The target is an HxlR-type helix-turn-helix protein from Pseudomonadota: MLLILLENCPRRRIHKILDHKWNSMILYLLSQNPLRTGELQRCMPGISKKMLIQSLKELESYGLINRKVYEVIPPHVSYSLTDIGKKVVEPLFMLYEWADQNEEILDTIEKNMQKTK

The starting binder is an antibody Fv: VH: DVQLQESGPSLVKPSQTLSLTCSVTGDSVTNYFRSWIRKFPGNRLEYMGYVYTSGYTYYNPSLKSRISITRDTSKNQYYLDLNSVTTEDTATYYCANRLGTYWGQGTLVTVSA VL: DIVLTQSPATLSVTPGNSVSLSCRASQSVYELLHWYQQKSHESPRLLIKFADELESGIPSRFSGSGSGTDFTLSINSVETEDFGMYFCQQNKSKLPTFGGGTKLEIK

In silico complex, binder last:
Amino acid sequence: MLLILLENCPRRRIHKILDHKWNSMILYLLSQNPLRTGELQRCMPGISKKMLIQSLKELESYGLINRKVYEVIPPHVSYSLTDIGKKVVEPLFMLYEWADQNEEILDTIEKNMQKTK
Amino acid sequence: DVQLQESGPSLVKPSQTLSLTCSVTGDSVTNYFRSWIRKFPGNRLEYMGYVYTSGYTYYNPSLKSRISITRDTSKNQYYLDLNSVTTEDTATYYCANRLGTYWGQGTLVTVSA
Amino acid sequence: DIVLTQSPATLSVTPGNSVSLSCRASQSVYELLHWYQQKSHESPRLLIKFADELESGIPSRFSGSGSGTDFTLSINSVETEDFGMYFCQQNKSKLPTFGGGTKLEIK
């Protein structure tokens, strides 16, 4: 039986939440430990501070992460997962573990992607 | 405040299974990655493995299928089982968070006939 | 595995002097390199995280620097409470690894 994926179905809704390439990586990193903005940036080489802050604001607005401000000099901000964020990250562990175990498949896919360009 | 405490036997015979418990207080065992680390005589530290917030595990390849890390959320504990031990497994065993923010006190386990 | 090589193995210093401890990685760990102190019969204590971030509650005489493969822990005006073992650790890879340690001892 073919499933028709209506615009508002759960599968399309979760894709909208995770479509930005940094969102899922940020959630995954925060599942390891609460992290400061600078620490997150250092774990994701190639992300600009602007893009990181944008993704963090988005994830906070979704209720997936908490933002805590520490009154020190200089002030700093730490992020952690909410209970909802912990639930959303669970399927990401499965995807990332599969990817780690299947680098040969990923290499083949990337080779094919380059052929179509 | 977060505290981690190891417990288990201090003496294990060769070929037996080394079993340790880490009791977590001040935090849920499912909130972050939970790790086991050991320190050999001679001050060499070895990361043994960790359990993800989801319950999935990663193990040091050098320990292969000898290691198992599990947890019990109702007791707020996580566990280390190391099978088929030898005298080379004599070490001080620590539970810790993956980033190393919190460490248990450590427990010396001696493997001897 | 990523091998971390610490040098020197032992460093003798008179209290009040400054020292630097080296950690070199076999491949780039970016800035994902952390420093721990371990005194006799104690658990390791996190000093520096992410190469240069001082952990809360650690005295400001401790500092870290470096990126990629070469890292340094510096202690300005060493105090008697600073003697013990120092370890670097990377967690860039799925398997974190530790350096062999540097023993800081009184001269």

Binder residues carry HC or LC, for heavy or light chain, and are numbered sequentially along each chain. Unprefixed residues are the target's. All structures and effects on binding here are a model's informed guesses, and none has been measured.

The site is mostly helix and loop. The HC meets the stretch from Ser31 to Pro34 and a helix bearing Phe93. The LC faces Leu35, Cys43 and the charged Arg36, Glu39 and Arg42, and also reaches Glu97 and Asp100.

We begin with HC Tyr32 to Met and HC Leu99 to Asn, and predicted affinity falls sharply. The tyrosine, in CDR-H1, lies against Gln32, Asn33 and Pro34, while the leucine, in CDR-H3, rests on Asn33. The variant cannot be placed reliably, so we have no new contacts to read. Losing a flat ring and a nonpolar neighbour may leave this turn poorly supported.

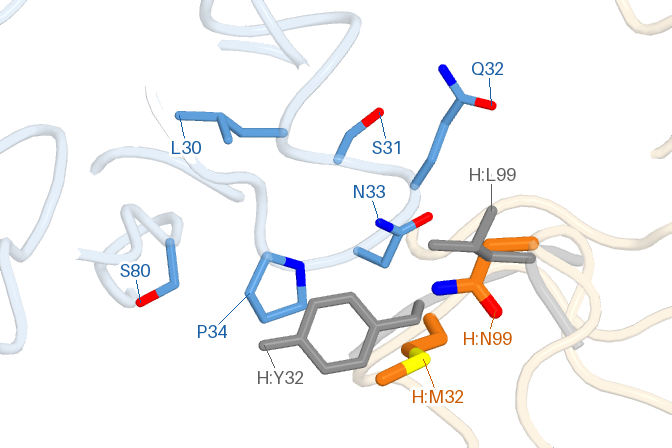
HC Tyr32 to Met and HC Leu99 to Asn near Gln32, Asn33 and Pro34, with old side chains gray, new ones orange and target residues blue. These views use one predicted model apiece and draw its polar contacts as dashes; the description keeps to bonds found in a majority of the models.

Round two, LC Phe50 to Leu, is expected to give a much weaker binder. This CDR-L2 ring sits among Leu35, Glu39, Arg42 and Cys43, and the position makes a backbone hydrogen bond with Arg42. With leucine, no dependable binding mode emerges. Hydrophobicity alone seems insufficient here.

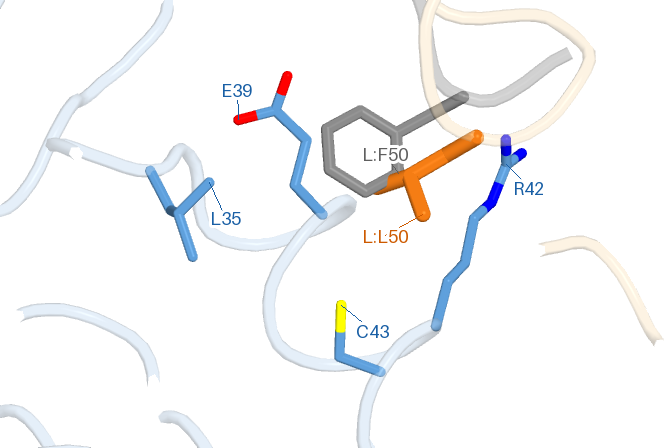
LC Phe50 to Leu beside Leu35, Glu39, Arg42 and Cys43.

Next come HC Phe33 to Trp and HC Asn97 to Tyr, together expected to enhance affinity. The phenylalanine touches Ser31, Gln32 and Phe93. The larger indole keeps Gln32 and Phe93, reaches Tyr28 and hydrogen-bonds to Ser31, which a phenyl ring cannot do. HC Arg98 also shifts its hydrogen bond from Gln32 to Asn33 and settles against Pro34. HC position 97 has no lasting target contact either way, so tryptophan is the more visible explanation, though it is not isolated. Both mutations are carried forward.

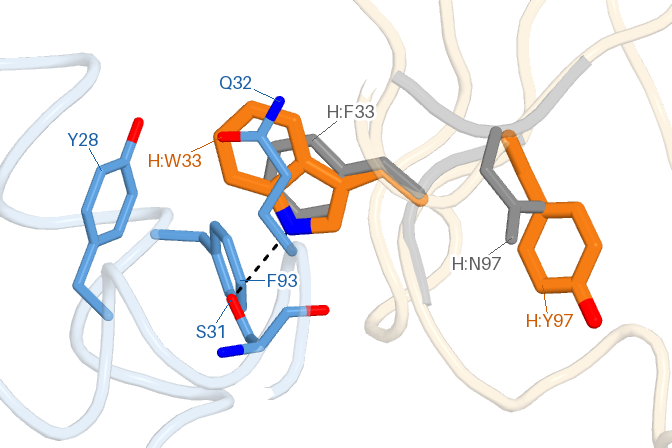
HC Phe33 to Trp and HC Asn97 to Tyr, with Tyr28, Ser31, Gln32 and Phe93.

Round four pairs HC Arg98 to Val with LC Phe50 to Glu, which is computed to be strongly unfavorable. The model finds no trustworthy placement. Valine cannot supply the arginine's hydrogen bond to Asn33, and glutamate would put a negative charge near Leu35 and Glu39. Either could be responsible.

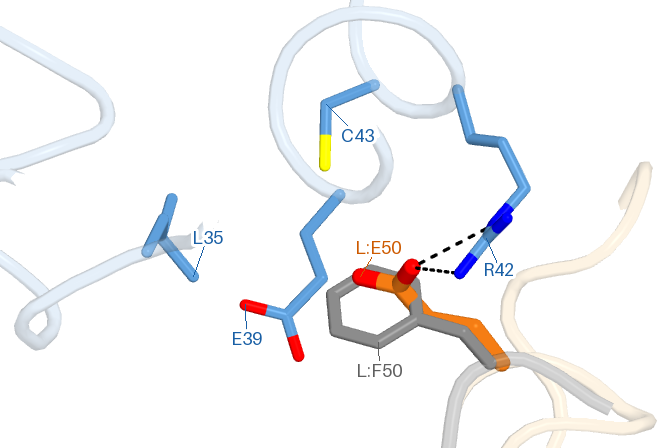
LC Phe50 to Glu among Leu35, Glu39, Arg42 and Cys43.

With HC Tyr32 to Arg alone, predicted affinity drops steeply. The docking again becomes uncertain, and this time we can attribute that to one position. A flexible, charged chain is presumably a poor substitute for a ring spread over Gln32, Asn33 and Pro34.

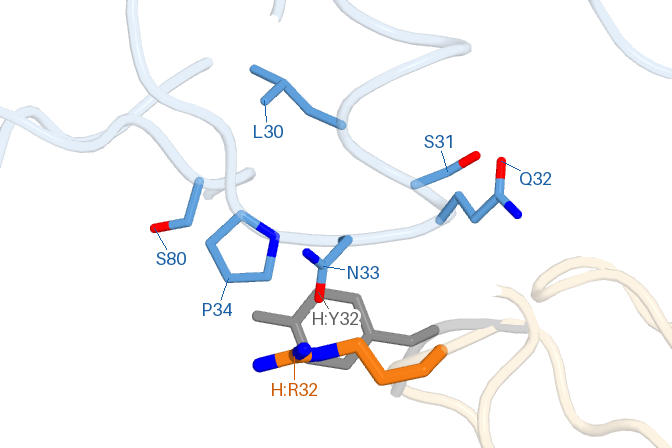
HC Tyr32 to Arg near Gln32, Asn33 and Pro34, with the variant laid onto the earlier design's pose.

Round six, HC Trp33 to Ile with HC Arg98 to Gly, is expected to reduce affinity. Isoleucine stays against Gln32, with a hydrogen bond between their backbones, but gives up Tyr28, Ser31 and Phe93. Glycine only grazes Asn33. New hydrogen bonds from HC Tyr52 to Tyr28 and HC Leu99 to Asn33 apparently cannot make up for two large side chains.

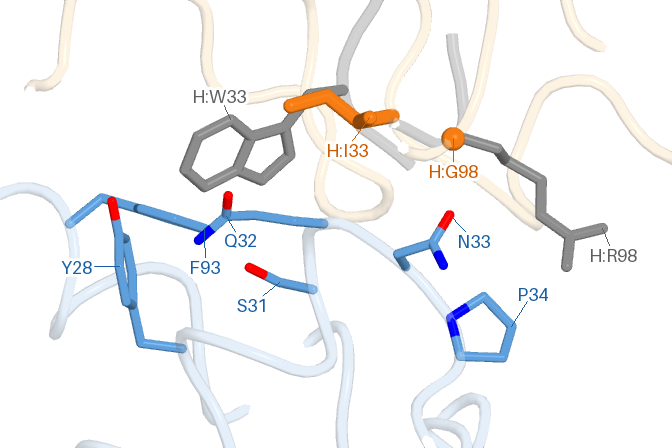
HC Trp33 to Ile and HC Arg98 to Gly, with Tyr28, Ser31 to Pro34, and Phe93.

Now we take HC Trp33 back to Phe and change HC Thr53 to Ser, and predicted affinity holds about level. Phenylalanine covers Ser31, Gln32 and Phe93, without the hydrogen bond or the reach to Tyr28. HC position 53 is marginal with either residue, while its CDR-H2 neighbours trade contacts at Phe93 and Met94 for Ser31, Val89 and Glu90. Either ring may serve at HC position 33, or the two mutations may offset each other. The best design so far stands.

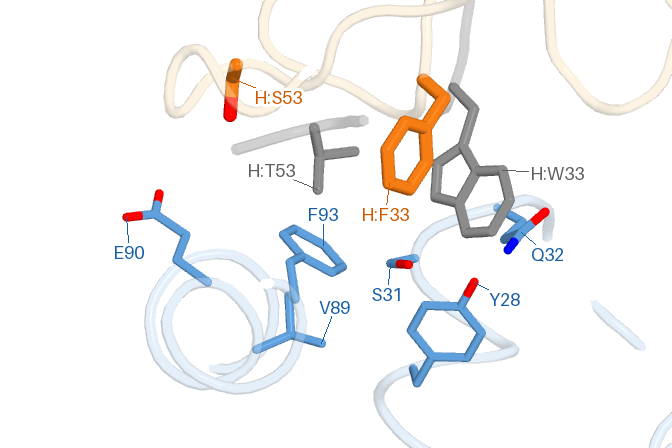
HC Trp33 to Phe and HC Thr53 to Ser, with Tyr28, Ser31, Gln32, Glu90 and Phe93.

In round eight, LC Phe50 to Trp is expected to make a weaker binder. Tryptophan retains Leu35, Glu39, Cys43 and the backbone bond with Arg42, and it adds packing against Arg42 and a hydrogen bond to Glu39. These contacts do not explain the loss, although the bulkier ring might fit less comfortably.

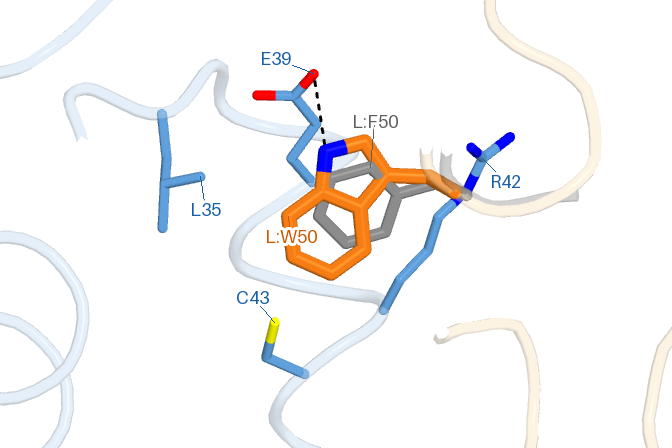
LC Phe50 to Trp beside Leu35, Glu39, Arg42 and Cys43.

LC Phe50 to Leu returns, now on the best design so far, and is computed to be highly unfavorable. As before, the complex has no convincing arrangement. The HC mutations do not seem to relieve the need for the ring between Leu35 and Cys43.

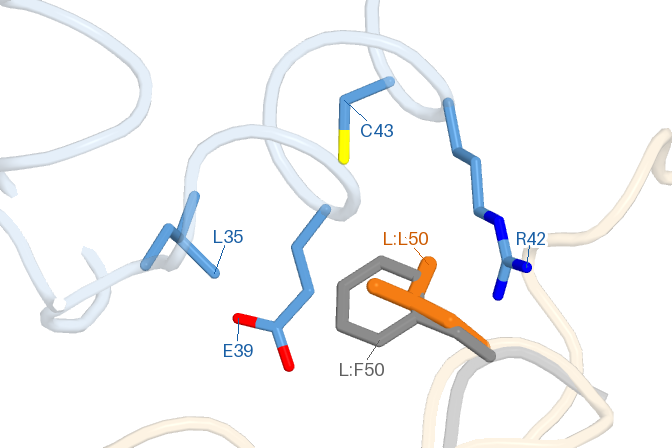
LC Phe50 to Leu, with Leu35, Glu39, Arg42 and Cys43 around it.

Round ten combines HC Thr53 to Ser with HC Gly55 to Arg, and predicted affinity rises. Neither new CDR-H2 residue holds a steady contact, but their neighbours move. HC Tyr52 hydrogen-bonds to the backbone of Lys86 and leans on Glu90, and HC Tyr56 bonds to the backbone of Glu90. Some contacts with Tyr28, Phe93 and Met94 are lost. The benefit may be indirect, through a repositioned loop, and we keep both mutations.

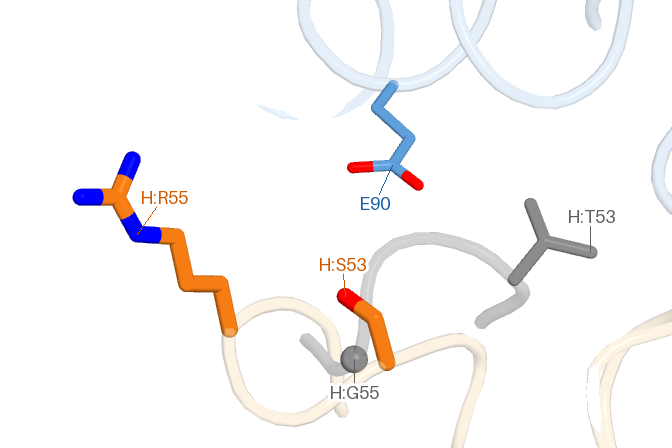
HC Thr53 to Ser and HC Gly55 to Arg near Glu90, with the old binder laid onto the new pose.

HC Tyr32 to His, together with LC Glu31 to Asp, is expected to reduce affinity greatly. The resulting structure is too uncertain to interpret. Histidine offers Pro34 a smaller, more polar ring, and the shorter aspartate may struggle to keep the CDR-L1 salt bridge with Arg42.

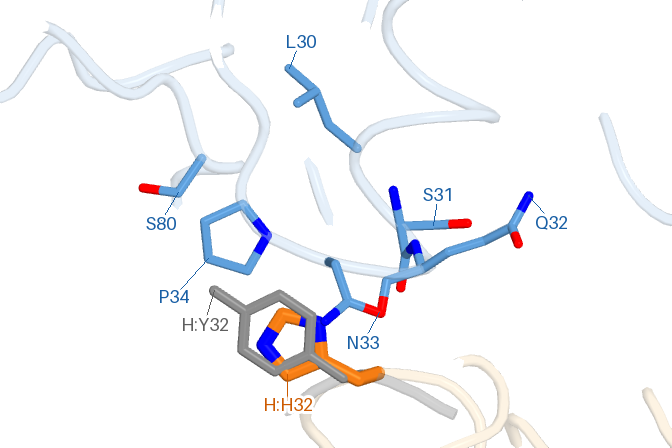
HC Tyr32 to His beside Gln32, Asn33 and Pro34.

For round twelve we have LC Leu32 to Phe and LC Lys94 to Ser, and predicted affinity falls a long way. Where leucine brushes Cys43, phenylalanine presses on both Arg42 and Cys43, while LC Tyr30 loses Pro45. In CDR-L3, the lysine's salt bridges to Glu97 and Asp100 give way to a serine hydrogen bond with Asp100. Lost charge pairing is a plausible cause, as is crowding by the new ring.

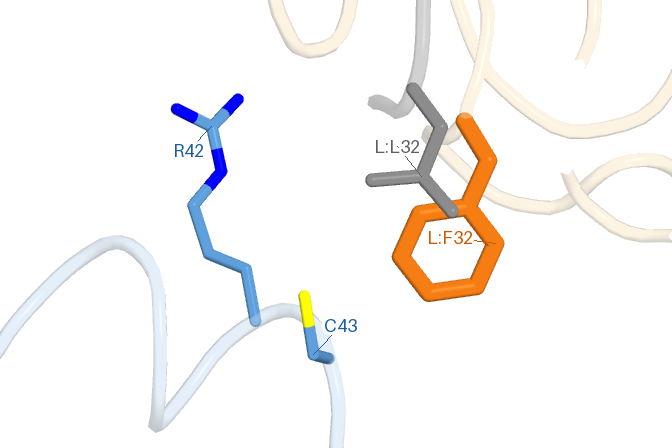
LC Leu32 to Phe next to Arg42 and Cys43.

On its own, HC Arg98 to Leu is computed to be unfavorable. Leucine still touches Asn33, but the hydrogen bond and the contact with Pro34 disappear. This spot seems to suit a long side chain with a polar tip, consistent with the earlier valine and glycine variants.

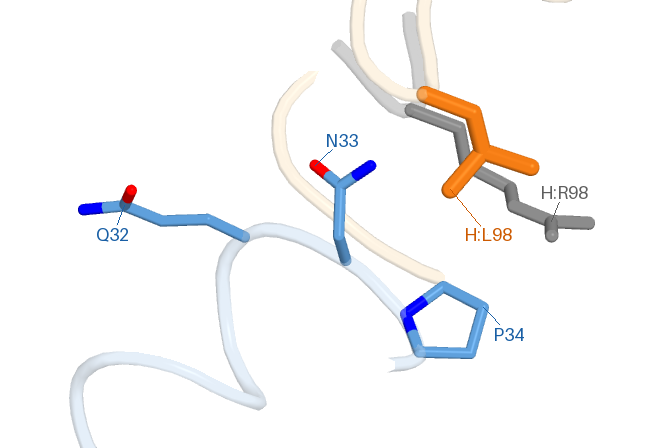
HC Arg98 to Leu near Gln32, Asn33 and Pro34.

Round fourteen brings LC Glu31 to Leu and LC Phe50 to Met, and we expect a weaker binder. Leucine cannot form the salt bridge and hardly reaches Arg42. Methionine holds on to Arg42, backbone bond included, but leaves Leu35, Glu39 and Cys43. HC Trp33 also loses Ser31, and LC Tyr30 loses Pro45, suggesting that the disturbance spreads across both chains.

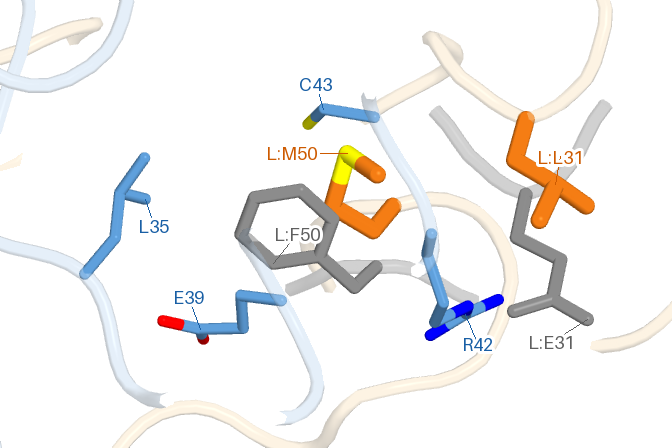
LC Glu31 to Leu and LC Phe50 to Met, with Leu35, Glu39, Arg42 and Cys43.

Predicted affinity falls heavily with HC Thr101 to Asn and LC Phe50 to Lys. HC position 101 only skims Asn33, before and after. Lysine, however, keeps just a faint touch on Cys43, and its charge may be unwelcome near Arg42. HC Trp33 loses Ser31 and HC Leu99 loses Asn33. Given the other results at LC position 50, lysine is the likelier cause.

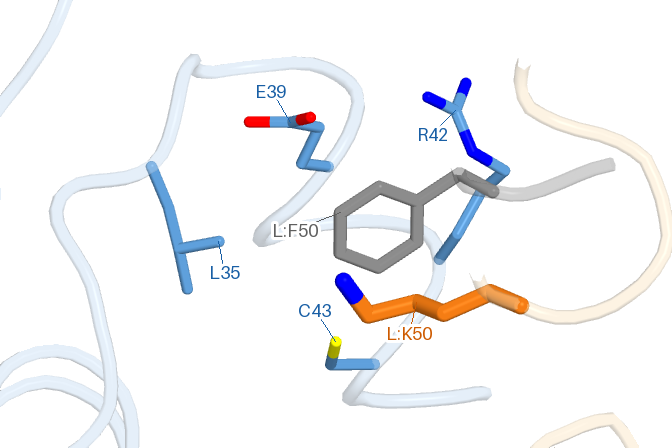
LC Phe50 to Lys among Leu35, Glu39, Arg42 and Cys43.

Round sixteen, HC Tyr56 to Ala, is expected to give a stronger binder. Alanine surrenders the tyrosine's packing and hydrogen bond at Glu90 but still touches Phe93. Around it, HC Tyr50 gains Phe93, HC Tyr52 gains Ser31, and HC Trp33 recovers Tyr28. Removing bulk may let these rings settle closer to the target. Alanine joins the best design so far.

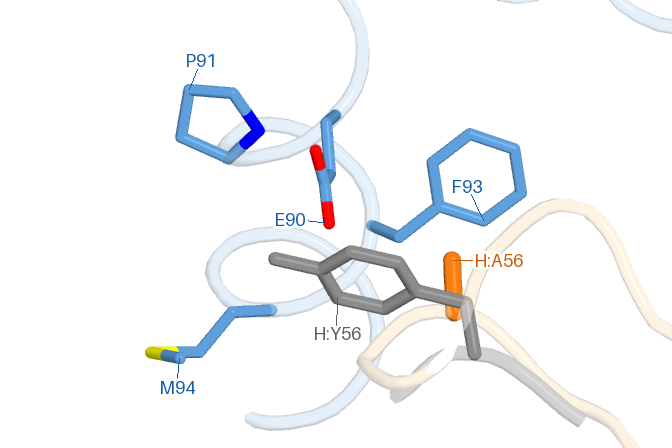
HC Tyr56 to Ala beside Glu90, Pro91, Phe93 and Met94.

HC Tyr32 to Lys with HC Ser53 to Thr is computed to be very unfavorable. No reliable complex is obtained. The serine by now hydrogen-bonds to Glu90, which an added methyl could disturb. Threonine was accommodated in earlier designs, though, so suspicion falls mainly on losing the ring over Gln32, Asn33 and Pro34.

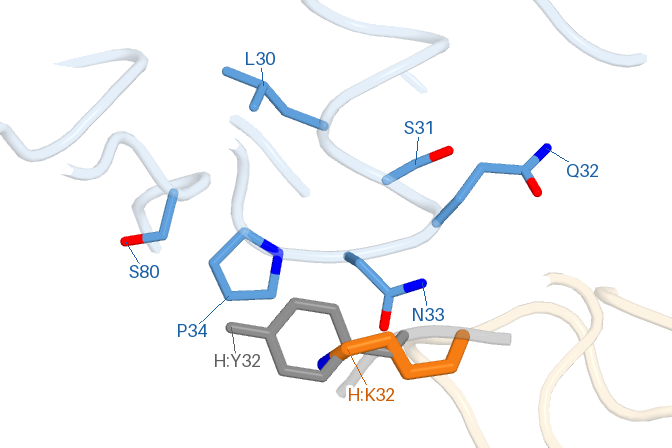
HC Tyr32 to Lys near Gln32, Asn33 and Pro34.

The best design overall is therefore the one from round sixteen: VH: DVQLQESGPSLVKPSQTLSLTCSVTGDSVTNYWRSWIRKFPGNRLEYMGYVYSSRATYYNPSLKSRISITRDTSKNQYYLDLNSVTTEDTATYYCAYRLGTYWGQGTLVTVSA VL: DIVLTQSPATLSVTPGNSVSLSCRASQSVYELLHWYQQKSHESPRLLIKFADELESGIPSRFSGSGSGTDFTLSINSVETEDFGMYFCQQNKSKLPTFGGGTKLEIK

It carries five HC mutations: Phe33 to Trp, Thr53 to Ser, Gly55 to Arg, Tyr56 to Ala and Asn97 to Tyr. Its predicted affinity is far above the starting design's, with moderate confidence in the modelled interface.

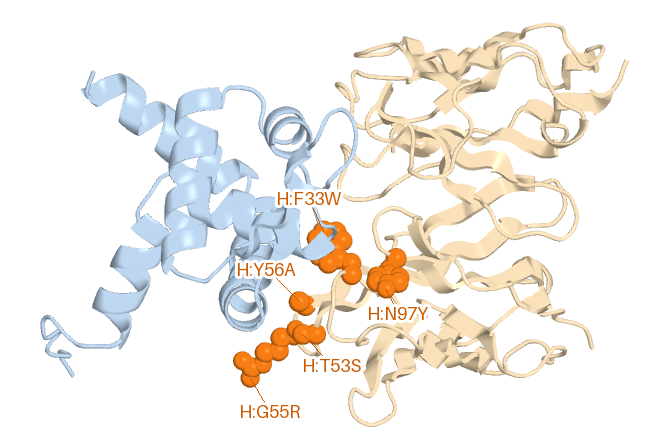
The final complex, with the target pale blue, the binder pale orange and side chains that differ from the start as orange spheres.

So what does this target want? The predictions favor tyrosine at HC 32, over Gln32 to Pro34, and phenylalanine at LC 50, between Leu35 and Cys43. Every variant replacing either fares worse, even with another ring. They also favor a long hydrogen-bond donor at HC 98 for Asn33, and an aromatic at HC 33 spanning Ser31 to Phe93.

In CDR-H2, the predictions favor a small residue at HC 56, apparently making room for the rings around Phe93. HC Ser53 with HC Arg55 is supported only as a pair, as is HC Tyr97 with HC Trp33. They lean toward keeping LC Glu31 opposite Arg42 and LC Lys94 opposite Glu97 and Asp100, though neither was tested alone. What they warn against is putting charged or aliphatic side chains in place of the two central rings, and assuming that extra contacts mean a better fit.